Editing a minibinder against an archaeal DUF4468 protein

The target is a DUF4468 domain-containing protein from Archaea, or possibly one domain of it: MKYAIVESKLKTNKTRSYLWNKINTPQKIVRIEEFKNAKIKKISENNFEVIAKDYHVLLTFIPKKGVNQVFIGVKNYPMTWFEIKGETNCTVVHSEYKRMDSGMSKENLKKEIEWVKNHFLEELEEIAK

The starting design is a 67-residue minibinder: MKLTEEEVEEKLDKIEELLETNPKEAVKQFLKLLSKEKDSDNRKIIRKLSLTGGFVYEAIKKYKIKV

In silico complex, binder last:
């Protein structure tokens, strides 16, 4: 099964430390992603399970660098991630693996990708605020 | 001894294929690879481990595999 990377990037004058502080706990991810009725279980120091109304997510924190979000049971976008690039004038990135062979029409696929990119950018703007 | 990014990806691809035919063996191979690579500085390796780990997690639950 082949995936493309769909992503948005935001350049900011915020530091790595500032941006990391915005995403560095599962509670902050739950708030950014708006996971409703989320229950958080710690698996290990940097790994958490989030069970919410519409999502079952495994979170892996990569200190000061990013967060991986694996969506259990979701075939079309099984994983997303946040990434911080740079030190003092950073680029923050939100990305997903997007399944490209799902049988969706070209028109609907283009609309979905555009929606995803806009949605990701909104999250990045909130993180960099 | 650390594997190259290409070697890890190849092993992960084989593990994902194996999940369909012999899920217990796929889980075993994944956990072995994970133990070697979980502290990698290579972000692509860590992303691929996370992705395959999600599929392995599903298989463990679906087939009630003991780990």
């Amino acid at each position: 099964m082949k995936y493309a990377i769909v992503e948005s990037k935001l350049k900011t004058n915020k530091t790595r430390s500032y941006l990391w502080n915005k995403i560095n706990t599962p509670q902050k991810i739950v708030r950014i992603e708006e996971f409703k009725n989320a229950k958080i279980k710690k698996i290990s120091e940097n790994n958490f399970e989030v069970i919410a109304k519409d999502y079952h997510v495994l979170l892996t924190f990569i200190p000061k660098k990013g967060v991986n979000q694996v969506f259990i049971g979701v075939k079309n976008y099984p994983m997303t991630w946040f990434e911080i690039k740079g030190e003092t004038n950073c680029t923050v990135v939100h990305s997903e693996y997007k399944r490209m062979d799902s049988g969706m029409s070209k028109e609907n696929l283009k609309k979905e990708i555009e929606w995803v990119k806009n949605h990701f950018l909104e999250e990045l703007e909130e993180i960099a605020k | 001894m650390k594997l190259t990014e290409e070697e890890v990806e190849e092993k992960l691809d084989k593990i994902e294929e194996l999940l369909e035919t012999n899920p217990k063996e796929a889980v075993k191979q994944f956990l072995k690879l994970l133990s070697k690579e979980k502290d990698s500085d290579n972000r692509k390796i860590i992303r691929k481990l996370s992705l395959t780990g999600g599929f392995v997690y599903e298989a463990i639950k679906k087939y009630k595999i003991k780990v």

The site lies across the target's strands and adjoining loops, and the binder meets it with helix 3. Binder R43, I46 and R47 lie against target E83, I62 and the M79/W81 pair, respectively. Binder S50 hydrogen bonds to target N68, and binder L51 rests on target P78, M79 and Y97. Farther along, binder Y57 and E58 flank target I72.

Every structure and binding effect here is a model's informed guess, and none has been measured. Each mutant is made from the parent, the best design so far.

What happens with K to Q at position 48, Y to R at position 57 and E to Q at position 58? The mutant is a far poorer predicted binder. Binder R57 forms a salt bridge with target E49 but gives up the tyrosine's packing against target H56 and I72. Binder Q58 loses a hydrogen bond to the target's G73 backbone, while position 48 had little contact to lose. A new salt bridge from binder R47 to target E83 apparently cannot compensate.

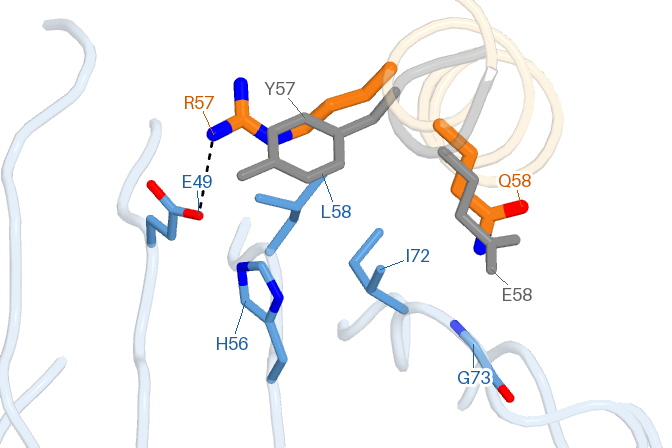
Y to R at position 57 and E to Q at position 58, old side chains gray and new ones orange, with target E49, H56, L58, I72 and G73 in blue. Only one of the repeated predictions is pictured each time, with dashes for its possible hydrogen bonds; the description keeps to bonds found in a majority of the models.

How about E to L at position 58 alone? It is predicted to be very damaging, and the binder can no longer be placed reliably. Glutamate touches target I72 and hydrogen bonds to the target's G73 backbone. Leucine could supply only the packing, so the polar contact probably matters.

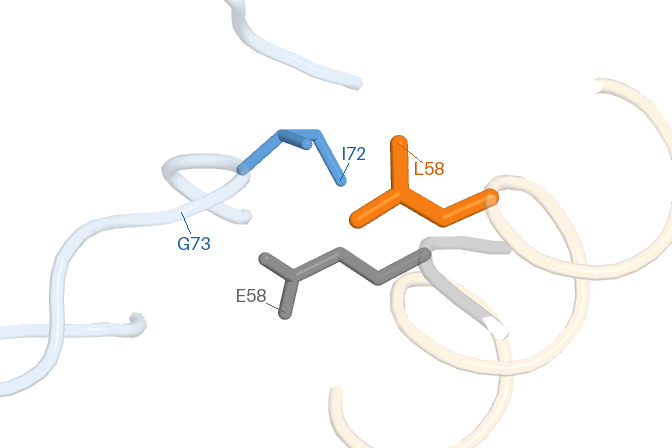
E to L at position 58, beside target I72 and G73.

What does Y to Q at position 57 do? It is expected to reduce affinity sharply, with no convincing bound arrangement. Tyrosine hydrogen bonds to target E49 while its ring covers target H56, L58 and I72. Glutamine, like arginine, offers polar groups but presumably cannot replace that broad surface.

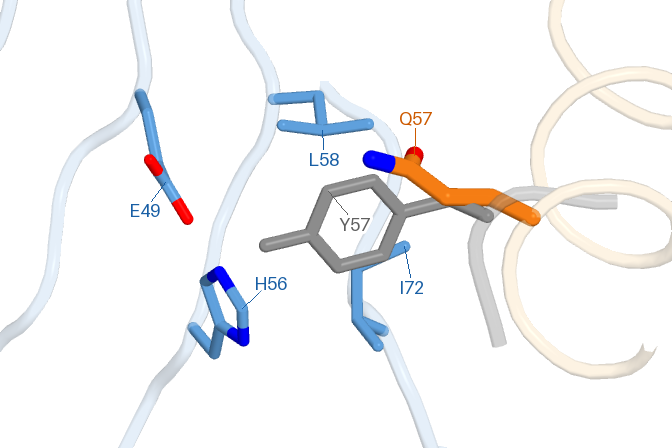
Y to Q at position 57, with target E49, H56, L58 and I72.

And T to I at position 52? This is predicted to be advantageous, and the mutant becomes the parent. Neither side chain holds a steady contact with the target, but binder R47 gains a salt bridge to target E83. Isoleucine may help settle helix 3, though the contacts do not reveal how.

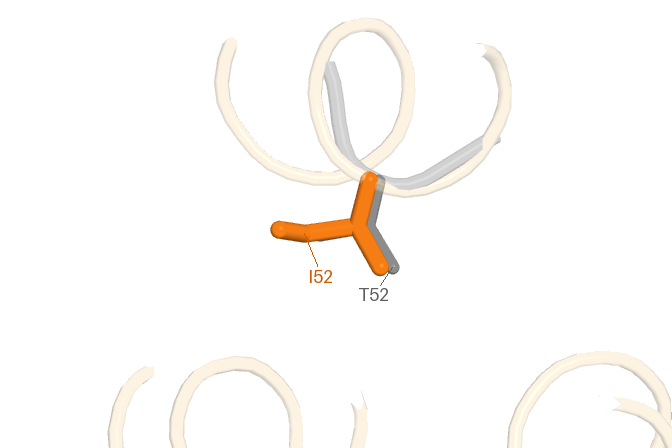
T to I at position 52, with no target residue close enough to draw.

What follows from R to Y at position 47? A much poorer predicted binder, whose placement is uncertain. Arginine lays its long side chain over target M79 and W81 and pairs its charged tip with target E83. Tyrosine is neutral and stiffer, and seems unable to do both jobs.

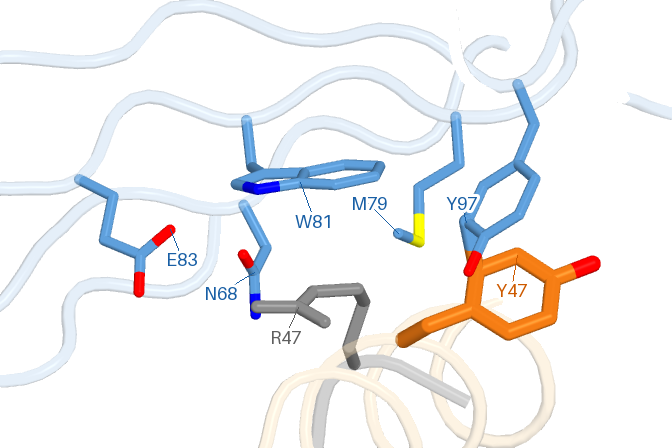
R to Y at position 47, near target M79, W81 and E83.

Does K to L at position 61 change anything? It is predicted to be harmless but no real gain, so the parent stays. Either residue only grazes target H56. Elsewhere, binder E58 gains a salt bridge with target K75 and binder Y57 loses its packing against target H56, shifts that may offset each other.

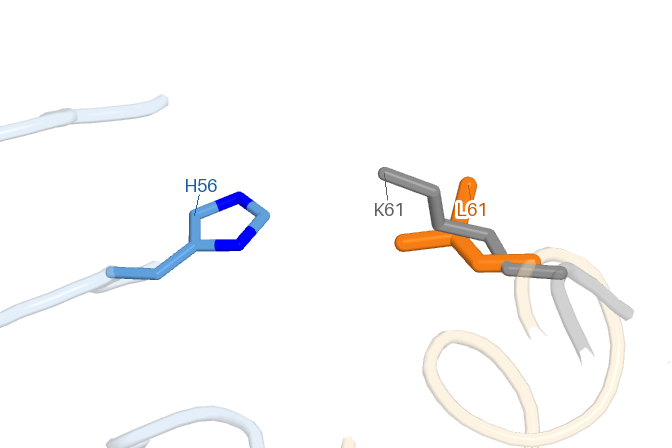
K to L at position 61, beside target H56.

What about R to V at position 43, R to K at position 47 and S to A at position 50? Together they are predicted to be very harmful, and no dependable complex emerges. Both of the parent's arginines pair with target E83, and its serine hydrogen bonds to target N68. Valine drops a charge, lysine shortens the reach and alanine removes the hydroxyl, so any of them could contribute.

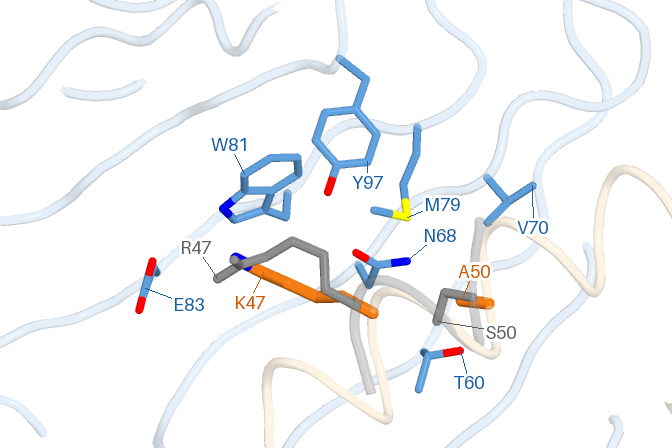
R to K at position 47 and S to A at position 50, with target N68, M79, W81 and E83.

How does S to N at position 50 fare? It is expected to enhance affinity and is carried forward. Like serine, asparagine hydrogen bonds to target N68 and touches target M79. Its longer amide side chain may meet the target's amide at a better angle, but the contacts show no obvious gain.

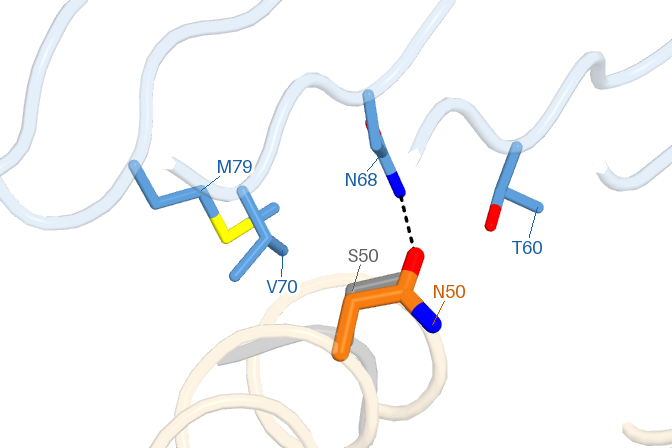
S to N at position 50, among target T60, N68, V70 and M79.

What comes of E to D at position 16, N to R at position 50 and E to L at position 58? Predicted binding falls steeply, leaving no trustworthy pose. In the current parent, E16 on helix 1 hydrogen bonds to target Y3, N50 bonds to target N68, and E58 pairs with target K75. Leucine at binder position 58 was already damaging alone, so the other edits cannot be judged separately.

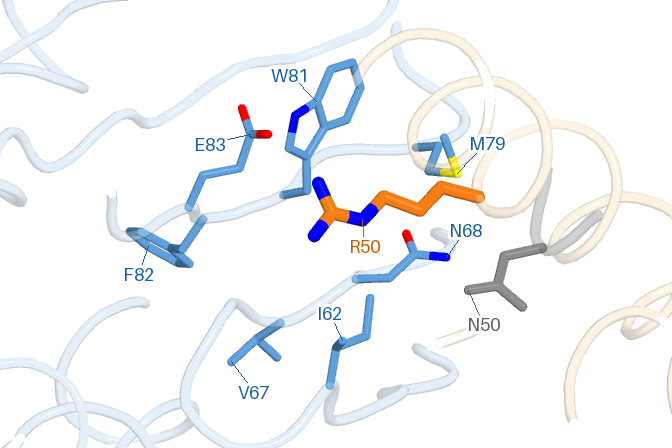
N to R at position 50, with target I62, N68, M79, W81 and E83.

Does K to E at position 24 make a difference? The charge reversal is predicted to be tolerated, with essentially no change, and it is not kept. This helix 2 position makes no lasting target contact with either charge, which probably explains the indifference.

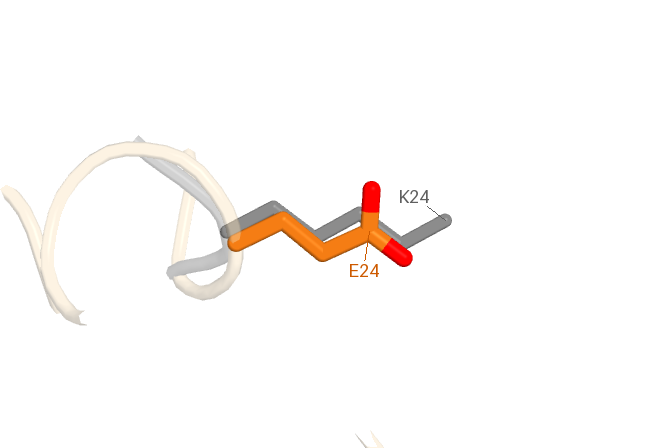
K to E at position 24, with no target residue near enough to show.

What is the effect of L to Y at position 51? It is predicted to be severely damaging, and the binder finds no well-defined position. Leucine sits in a largely nonpolar patch of target P78, M79 and Y97. Tyrosine brings a bulky ring and a hydroxyl that the patch may not accommodate.

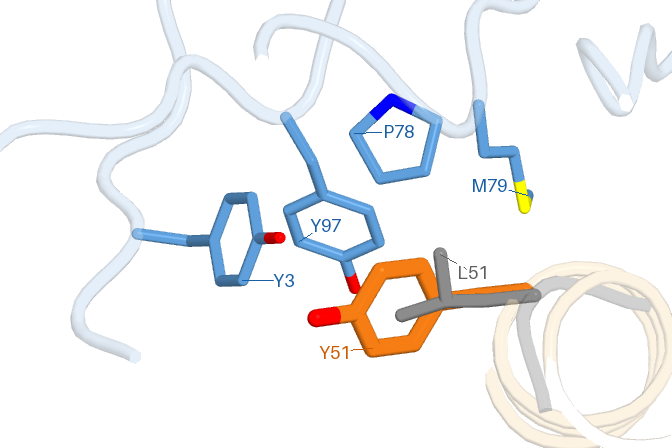
L to Y at position 51, with target Y3, P78, M79 and Y97.

And L to F at position 51? This mutant is a poorer predicted binder, though less drastically so. Phenylalanine keeps leucine's partners and adds target Y3, while binder E16 loses its hydrogen bond to that same tyrosine. Binder E58 gains a bond to the target's G73 backbone. The ring may crowd the patch, so touching more residues need not mean fitting better.

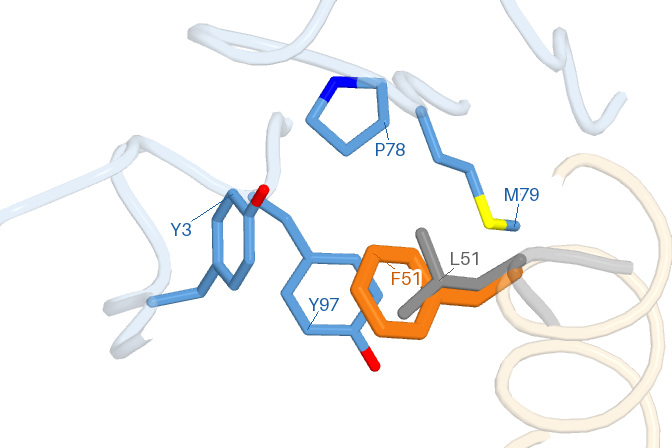
L to F at position 51, beside target Y3, P78, M79 and Y97.

What does R to H at position 47 bring? It is expected to reduce affinity. Histidine still lies against target M79 and W81 and adds a hydrogen bond to target N68, but the salt bridge to target E83 disappears, as does the bond from binder E16 to target Y3. A shorter, mostly neutral ring seems only a partial substitute.

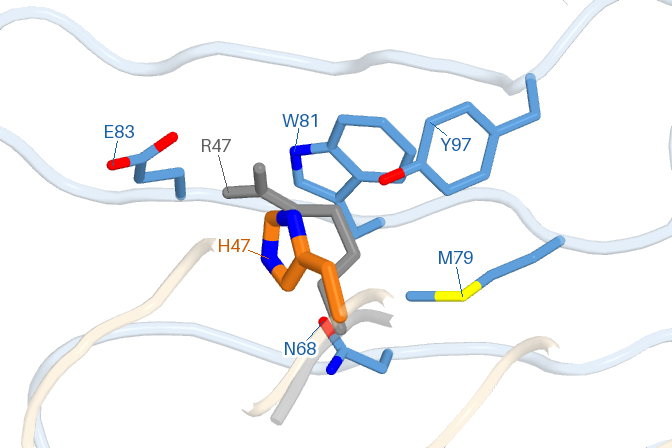
R to H at position 47, with target N68, M79, W81 and E83.

How about L to V at position 51? The result is a far poorer predicted binder with no reliable docking. Valine may be too short to reach target P78, M79 and Y97, and its branching near the backbone suits helices less well. Alongside the aromatic mutants, this suggests a patch matched to leucine's size and shape.

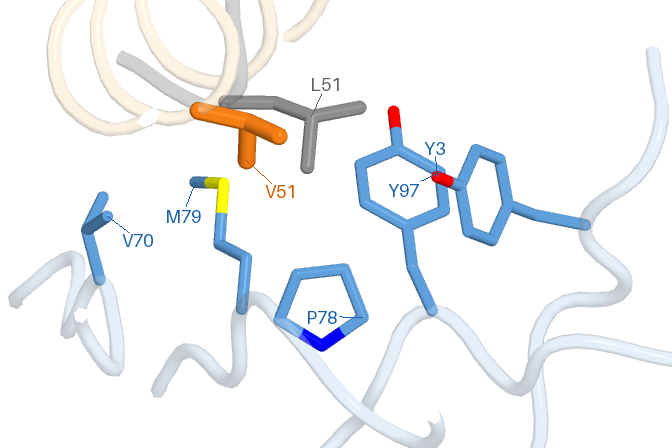
L to V at position 51, laid onto the parent's pose, with target Y3, V70, P78, M79 and Y97.

What if E to T at position 16, R to Q at position 47 and E to D at position 58 come together? The combination is predicted to be highly harmful. Binder T16 lets go of target Y3, and the salt bridges to target E83 and K75 vanish, along with binder Y57's packing against target L58. Binder Q47 hydrogen bonds to target Y97 and binder D58 to the target's G73 backbone, apparently a poor exchange, though no single edit can be blamed.

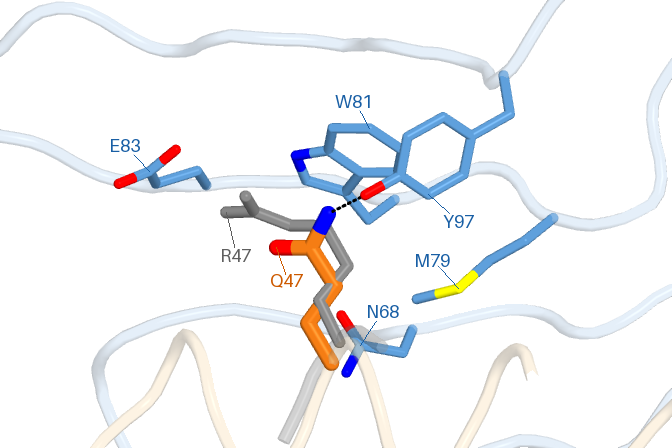
R to Q at position 47, near target M79, W81, E83 and Y97.

Where does R to I at position 47 lead? To a large expected loss of affinity and an unresolved binding mode. Isoleucine is nonpolar enough for target M79 and W81, but it is short and offers target E83 nothing. Hydrophobicity alone appears insufficient here.

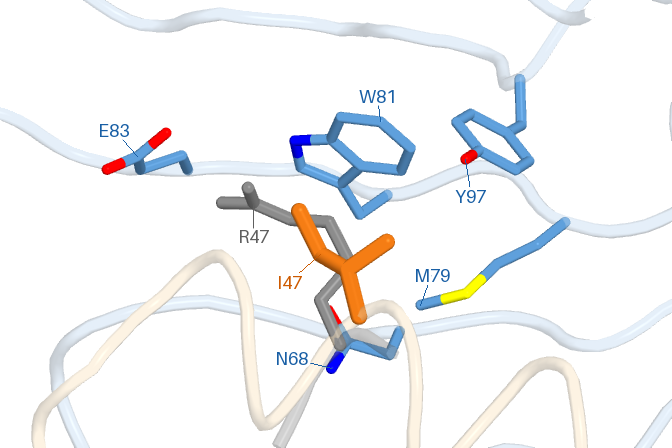
R to I at position 47, with target M79, W81 and E83.

And R to T at position 47? This is also predicted to be very damaging. Threonine touches target M79 and hydrogen bonds to target N68, but loses target W81 and E83, and binder E16 releases target Y3. New contacts from binder R43, N50 and E58 do not rescue it, again pointing to arginine's reach and charge.

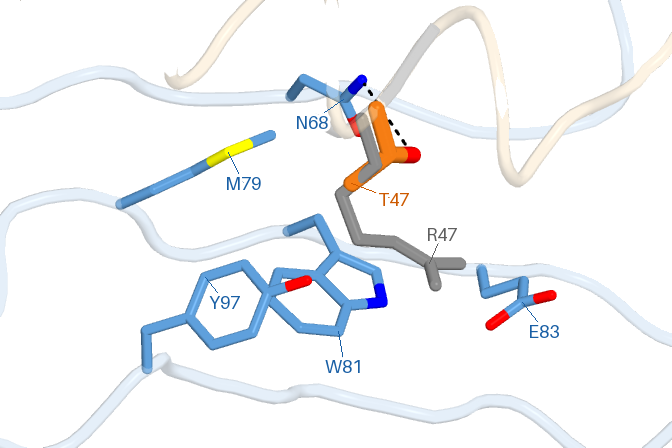
R to T at position 47, beside target N68, M79, W81 and E83.

What results from R to M at position 43, K to M at position 48 and K to G at position 64? The set is predicted to be helpful and is kept. Binder M43 trades a salt bridge with target E83 for packing against target I62, K65 and E83. Binder M48 and E9 now touch target M1, binder I46 meets target I62, and binder E58 bonds to the target's G73 backbone. Loop position 64 has no steady target contact before or after. Broader nonpolar packing is a plausible cause, but no edit is tested alone.

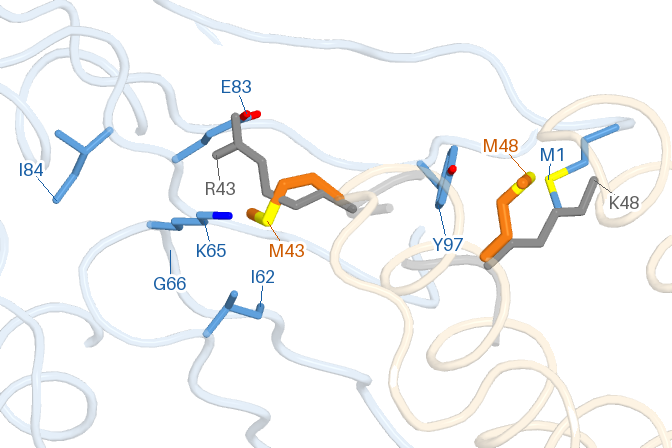
R to M at position 43 and K to M at position 48, with target M1, I62, K65 and E83.

That mutant is the best overall, a far better predicted binder than the start, with a confidently modelled interface. It carries M43, M48, N50, I52 and G64, and its sequence is: MKLTEEEVEEKLDKIEELLETNPKEAVKQFLKLLSKEKDSDNMKIIRMLNLIGGFVYEAIKKYGIKV

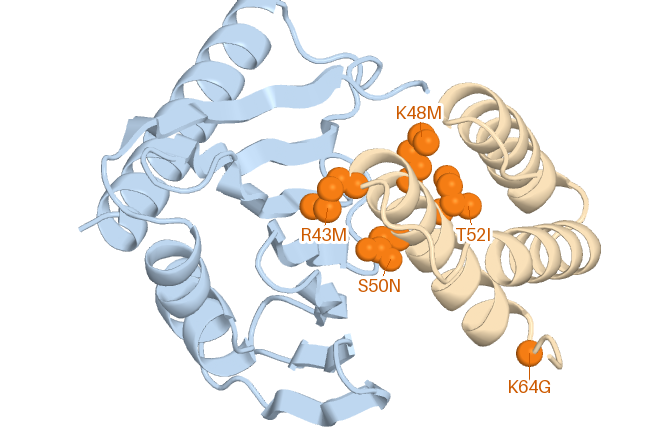
The whole final complex, target pale blue and binder pale orange, with side chains that differ from the start as orange spheres.

For this target, the predictions favor a helix anchored by binder positions 47, 50, 51, 57 and 58. Position 47 does best with arginine, covering target M79 and W81 while pairing with target E83. Position 50 prefers asparagine facing target N68, and position 51 wants leucine against target P78, M79 and Y97. Tyrosine at 57 combines ring packing with a hydrogen bond to target E49, and glutamate at 58 serves target I72, G73 and K75.

Around that core, the favored design has binder F55 against target Y3 and P78, and acidic helix 1 residues against the start of the target chain. Isoleucine at 52 seems to help indirectly, and methionines at 43 and 48 are supported only as a set with glycine at 64. The edits at binder positions 24 and 61 matter little. The predictions argue against shorter or uncharged residues at 47, aromatic or smaller ones at 51, losing the ring at 57, and a purely nonpolar side chain at 58.